# Reshaping a minibinder for a DUF1579 protein

The target was a DUF1579 domain-containing protein from Micrococcales.

Target sequence: MNAQPILRLGFLLGTFEGIERMHASAWAPGGPAASVVVGRSEMNGDIVVQSYEQRRNGAASFRMFIVWMIHPDTGEVLHYGFDSAGFPADPPARGSWSGDKLTLVRVTPRGHSRLVVNEEPDGWAWSKSFRVRPEDDWSPVFDARFRIPGTADEQVDGG

Starting binder: MEVIEIFEEIMDAFPTFDAKQLINIFEEQLKKLNLEQLEEVRKFFEKRRKKVSEKLKKNPGNEDLRYELALLRFVLELIAIFKEEKAEEEKER

In silico complex, binder last:
Amino acid sequence: MNAQPILRLGFLLGTFEGIERMHASAWAPGGPAASVVVGRSEMNGDIVVQSYEQRRNGAASFRMFIVWMIHPDTGEVLHYGFDSAGFPADPPARGSWSGDKLTLVRVTPRGHSRLVVNEEPDGWAWSKSFRVRPEDDWSPVFDARFRIPGTADEQVDGG
Amino acid sequence: MEVIEIFEEIMDAFPTFDAKQLINIFEEQLKKLNLEQLEEVRKFFEKRRKKVSEKLKKNPGNEDLRYELALLRFVLELIAIFKEEKAEEEKER
């Protein structure tokens, strides 16, 4: 039996502190946010789940529950998100690895979102972009870097 | 009123934003407001929430209305958080 593709998501397991940056928009400057993400293996290792909480000004401002799985027929990575605001569930983002980058696209009636996820030495990072129509260029939405607590205290992001 | 006008513009454009963009936009705009302005904006969004809720009862399967209702509930929660923070700041002067 070959190694299970879900094992490639093992870098998401554990507790991570996130440093996030929102890109500017018409009504808001870009700016920093902080988050905590807790990833766990569930259902005998068949899925990875994450509890995500973004905080601003020291208070929780956005929460998500995330489920990662591998499509049994296609081998695609699937990403399901459920938020605390009660938005209707969107279809999963779907994608695959290209080298060390995991790229997923979610198609909804409002547009397309792209998630790019990278493993890093002491954690992982992801970025999100959005477009209204499939022919549009991707517009950046935010970036985040997630680190194991205490390992990034002295490191400065080089840009 | 000028403060409401900004939020009306945001609501007209919200379908073209990602959810995290919307959260950031509302937080940046709401943090500028004092308690009186926050209550004024709360009334604006509560009135809109009630109208959307009534429309949704007539068309329960309308996904656009469901999405807007969820956004309005989220924004009202943000307003409550900021009102609590501003009330604490005024007590500590």

Every structure and outcome here is a computer prediction of binding, and none was measured.

## Around the target's Arg110 and Arg56

The first mutant combined T16S and E63Y, and the modelled interface improved. In binder helix 1, Ser16 only grazed the target, much as Thr16 had. In helix 4, Glu63 had just brushed the target's Pro88, whereas Tyr63 lay against Pro88, Pro109 and Arg110 and hydrogen-bonded to Asp90. The backbone of binder Phe17 also gained a hydrogen bond to Arg110. An aromatic ring suits flat proline surfaces, making tyrosine the likelier contributor, though it was not tested alone. Both replacements were kept.

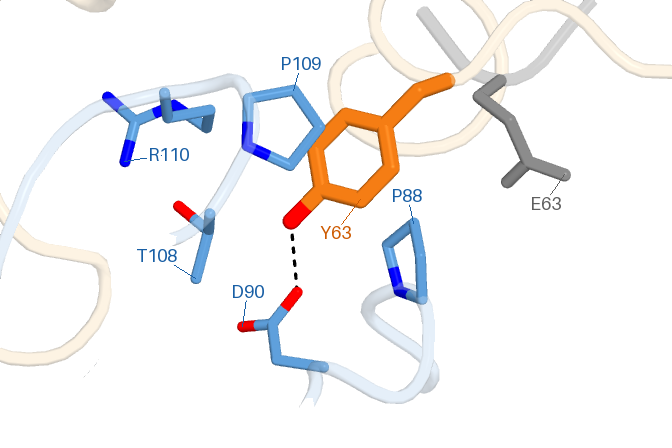
E63Y beside the target's Pro88, Asp90, Pro109 and Arg110, with the old side chain gray, the new one orange and target residues blue. These views use one predicted model apiece and draw its polar contacts as dashes; only those that persist from model to model count as bonds in the text.

F14M, E27K and F74Q together were predicted to weaken binding relative to this new best design. Binder Phe14 had bonded to the target's Arg110 through its backbone, Glu27 in helix 2 had formed a salt bridge with Arg56, and Phe74 in helix 4 had rested on Ala60. The mutant had no reliable binding pose, so its contacts could not be read. Lysine facing a positive arginine was one plausible problem.

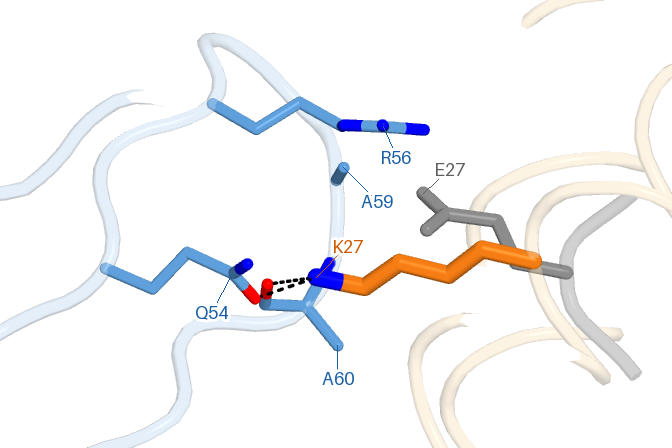
E27K with the target's Gln54, Arg56, Ala59 and Ala60.

## The loop between binder helices 1 and 2

The calculation strongly disfavored P15D with D18N. Binder Pro15 had offered a backbone hydrogen bond to the target's Arg110, while Asp18 had lain against Phe130 and Val141 and paired with Lys128. Neutral asparagine cannot form that salt bridge, and removing proline may have loosened the approach to the loop. With no dependable pose, both explanations remained guesses.

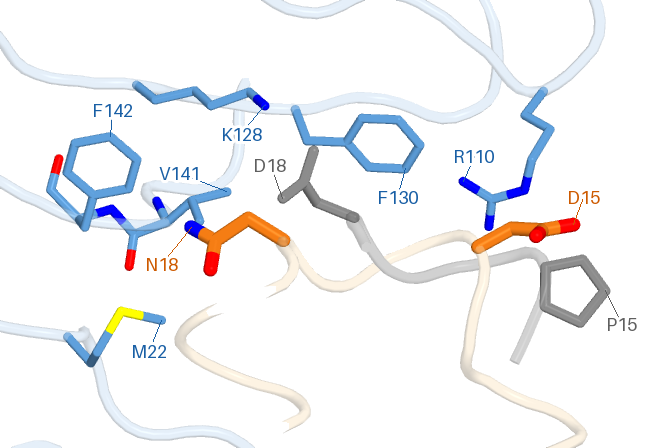
P15D and D18N laid onto the earlier design's pose, near the target's Arg110, Lys128, Phe130 and Val141.

Pairing F17V with E27K was expected to reduce affinity sharply. Binder Phe17 had packed against the target's Trp27, which a short valine would struggle to reach, and lysine again replaced the acidic partner of Arg56. Either change could explain why the binder could no longer be placed with confidence.

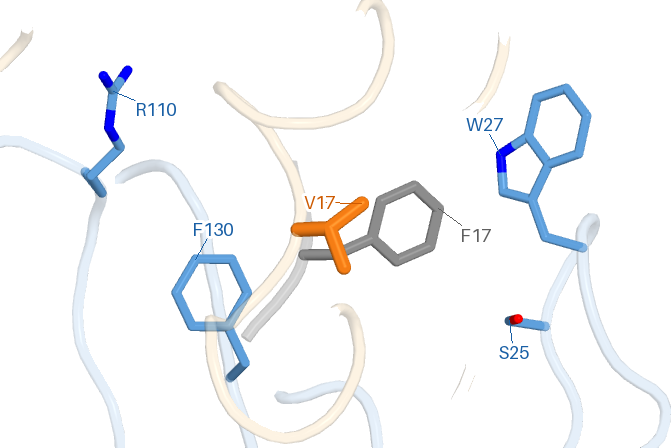
F17V with the target's Ser25, Trp27, Arg110 and Phe130.

## Binder position 63 and the target's prolines

With S16Y and Y63F, the modelled interface deteriorated. Phenylalanine kept the ring of binder Tyr63 but lacked the hydroxyl for bonding to the target's Asp90. At position 16, a bulky tyrosine may have crowded the space beside Arg110, Phe130 and Val132. No trustworthy pose emerged to distinguish these effects.

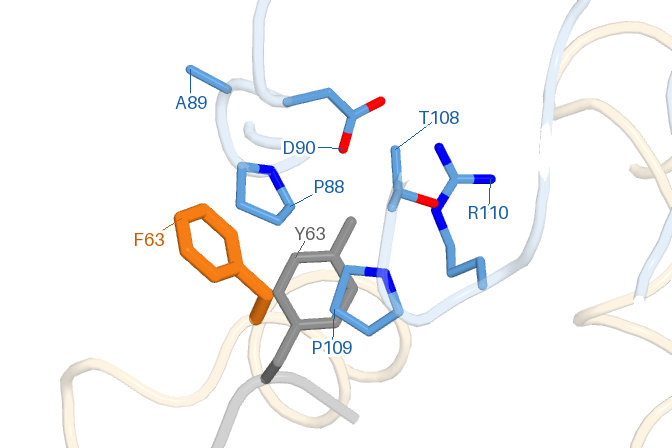
Y63F with the target's Pro88, Asp90, Pro109 and Arg110.

Y63H plus F74D was predicted to be harmful, and the binding mode was uncertain. Histidine is shorter than tyrosine and perhaps could not both cover the target's prolines and reach Asp90. Aspartate, meanwhile, put a charge where binder Phe74 had met the nonpolar Ala60.

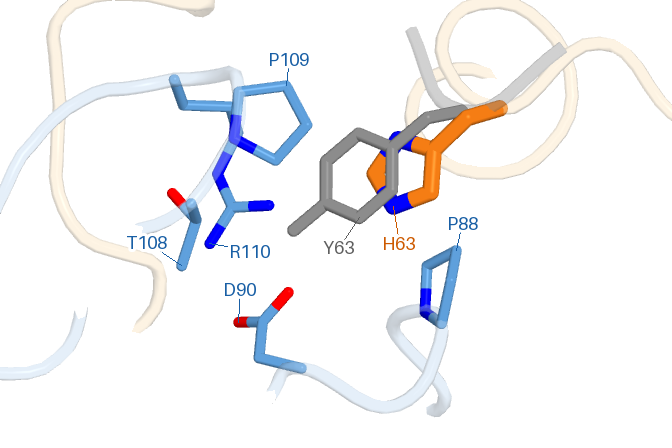
Y63H near the target's Pro88, Asp90, Pro109 and Arg110.

## The target's Trp27 and Phe87 loops

A mutant carrying F17L, N24S and E28P was predicted to weaken binding greatly. Leucine removed the binder's aromatic ring from beside the target's Trp27, while serine replaced an asparagine that had made only light contacts. Binder Glu28 had leaned on the target's Ala28 and Pro29, and proline there could have kinked helix 2. The model offered no firm pose to check this against.

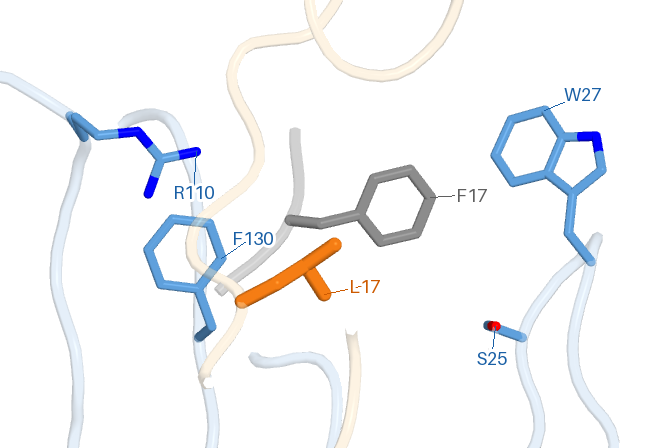
F17L overlaid on the earlier design's pose, with the target's Ser25, Trp27, Arg110 and Phe130.

The modelled interface deteriorated badly under F14G and F74V, leaving no convincing arrangement. Flexible glycine may have unsettled the end of helix 1, where the binder's backbone met the target's Arg110. Valine offered Ala60 less surface than Phe74 had, and losing both rings might also have weakened the binder's own fold.

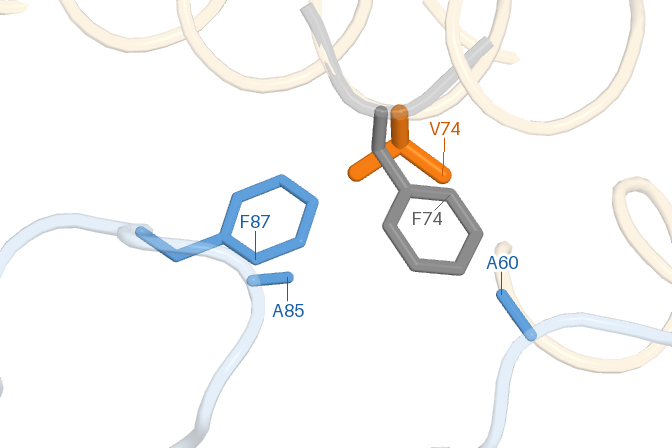
F74V set on the earlier design's pose, beside the target's Ala60, Ala85 and Phe87.

F17M with Y67E was strongly disfavored by the calculation. In helix 4, binder Tyr67 had covered the target's Phe87, Pro88 and Arg110 and hydrogen-bonded to that arginine. Glutamate could in principle pair with Arg110, but it lacks a broad face for packing, and methionine removed the ring beside Trp27. The pose was unreliable, so neither loss could be singled out.

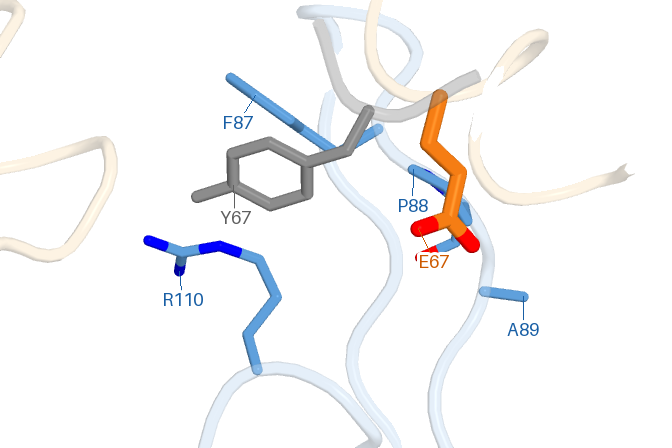
Y67E superimposed on the earlier design's pose, near the target's Phe87, Pro88 and Arg110.

Combining A19I, A70R and E85M was expected to reduce affinity substantially. Binder Ala19 in helix 2 and Ala70 in helix 4 had both sat against the target's Phe87, while Glu85 had only skimmed Ala59. Larger side chains may have left Phe87 no room, although no well-defined complex was obtained to show a clash.

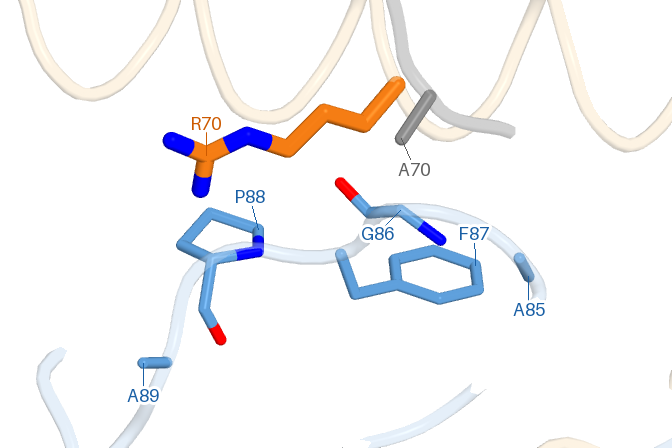
A70R laid onto the earlier design's pose, with the target's Ala85, Gly86, Phe87 and Pro88.

## The edge along the target's Arg56 loop

E9D, E27D and K31N were jointly predicted to be helpful. In helix 1, binder Asp9 settled against the target's Trp27, which Glu9 had hardly reached. Asp27 gave up the salt bridge to Arg56 and only brushed that residue, Ala59 and Ala60, while position 31 had no lasting contact before or after. These contacts did not clearly explain the gain, but they suggested that the salt bridge was dispensable. All three replacements entered the best design so far.

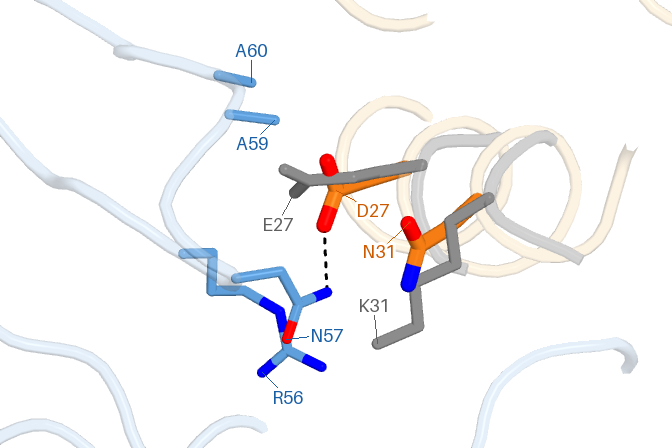
E27D and K31N near the target's Arg56, Asn57, Ala59 and Ala60.

Adding E28K, I81S and E85R was predicted to weaken binding. Binder Glu28 had by now formed its own salt bridge with the target's Arg56 while packing on Ala28 and Pro29, and Lys28 retained only the Ala28 contact. In helix 4, Ser81 touched the target lightly, and Arg85 traded packing on Ala59 for a hydrogen bond to the Asn57 backbone. Binder Ala13 also lost touch with Trp27. Extra positive charge near Arg56 may have outweighed the new bond.

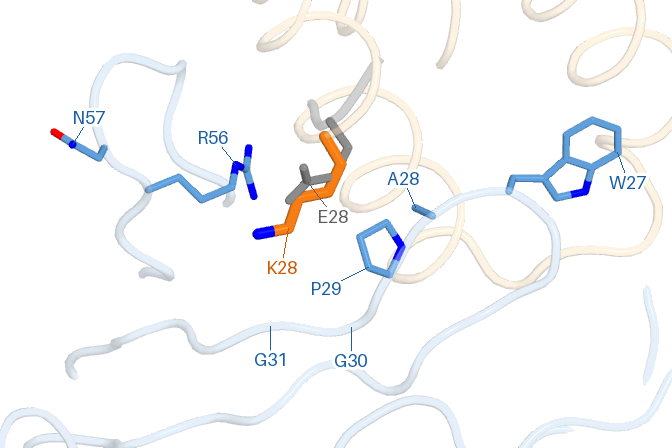
E28K with the target's Trp27, Ala28, Pro29 and Arg56.

## The face of binder helix 4

Y63F, F74Y and L78N together were predicted to be very harmful, and no credible pose remained. Position 63 again lost the hydroxyl suited to the target's Asp90. The other replacements added polar groups where binder Phe74 had packed on Ala85 and Leu78 on Ala60, and those alanine side chains have no hydrogen bonds to offer.

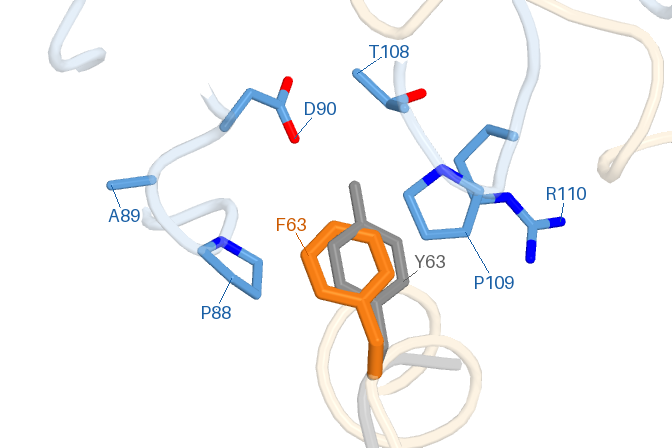
Y63F alongside the target's Pro88, Asp90, Pro109 and Arg110.

The calculation disfavored A13I with Y67F. Binder Ile13 packed on the target's Trp27 as alanine had, and Phe67 still covered Phe87, Pro88 and Arg110. The visible loss was the hydrogen bond to Arg110, which suggested that the tyrosine hydroxyl mattered, though a cost from the larger Ile13 could not be excluded.

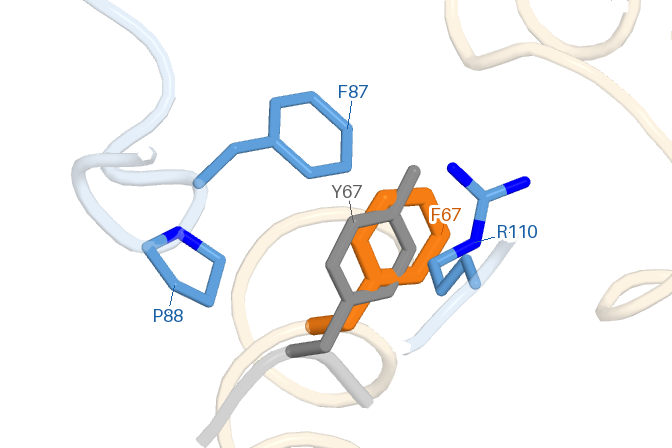
Y67F against the target's Phe87, Pro88 and Arg110.

Q21N, Y67R and L71M made the modelled interface deteriorate severely. Binder Gln21 had touched the target's Val141, and Leu71 had joined Tyr67 on Phe87. Arginine at 67 removed the ring and probably set a positive charge beside Arg110, but the pose was too uncertain to assign blame.

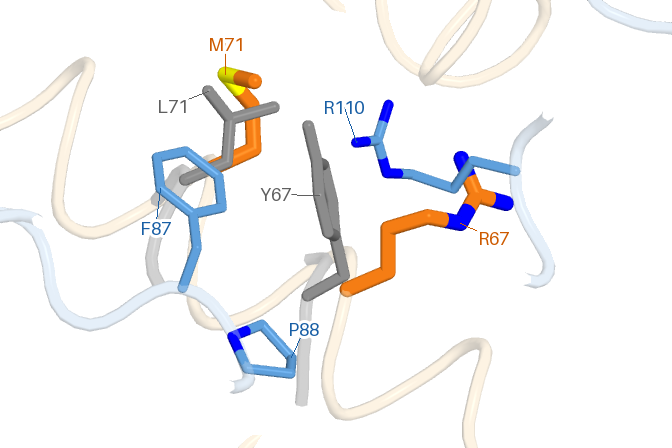
Y67R and L71M overlaid on the earlier design's pose, with the target's Phe87, Pro88 and Arg110.

## Binder helix 2 against the target's strands

K20M with N24D was predicted to strengthen binding greatly. Binder Lys20 had formed a salt bridge with the target's Glu20, hydrogen-bonded to Tyr52 and packed on Met22 and Phe142. Met20 dropped those polar links, lay against Phe62 and Phe142, and bonded to Arg56 through its backbone. Asp24 kept asparagine's contact with Met22 and added a salt bridge to Arg56.

Nearby, binder Asp27 gained hydrogen bonds to the backbone of the target's Gly58 and Ala59, while Phe74 lost contact with Ala85. Methionine plausibly suited the aromatic patch and aspartate the arginine, but their contributions were not separated. Both were kept.

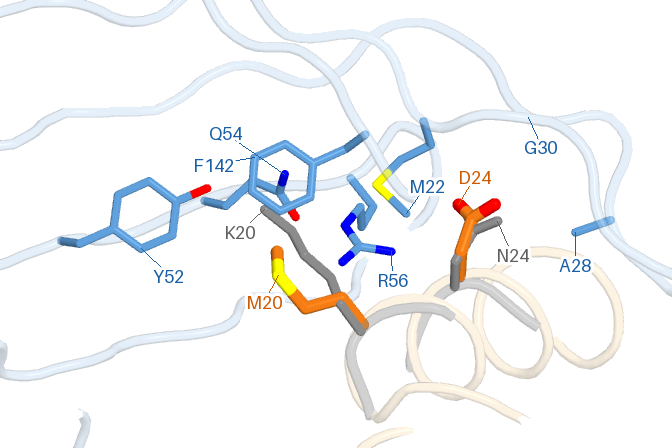
K20M and N24D among the target's Met22, Tyr52, Arg56 and Phe142.

## What the predictions favor

That mutant was the best overall, with a confidently modelled interface and far stronger predicted binding than the starting binder. It carried E9D, T16S, K20M, N24D, E27D, K31N and E63Y.

Its sequence: MEVIEIFEDIMDAFPSFDAMQLIDIFDEQLNKLNLEQLEEVRKFFEKRRKKVSEKLKKNPGNYDLRYELALLRFVLELIAIFKEEKAEEEKER

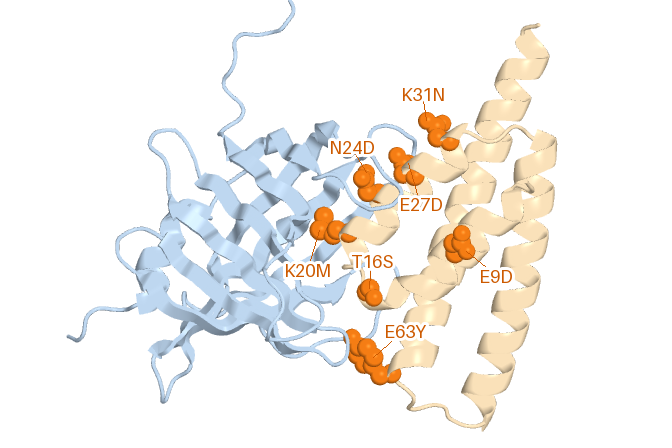
The whole final complex, with the target pale blue, the binder pale orange and side chains that differ from the start as orange spheres.

Because replacements always came in groups, preferences at single positions are inferences. The predictions favor a nonpolar cradle for the target's Trp27, built from binder Ile6, Ile10, Ala13, Phe17 and Ile25, with methionine at 20 against Phe62 and Phe142. They favor tyrosines at binder positions 63 and 67, whose rings cover the target's surface around Pro88 and whose hydroxyls can reach Asp90 and Arg110. Backbone groups at binder positions 14, 15 and 17 also hold Arg110.

Acidic side chains are favored at binder position 18 for Lys128, at 24 for Arg56 and at 27 for the backbone of the target's Gly58 to Ala60. The calculations argue against positive charge facing either arginine, bulk at binder positions 19 and 70 beside Phe87, polar replacements at 74 and 78, and loss of the ring at 17.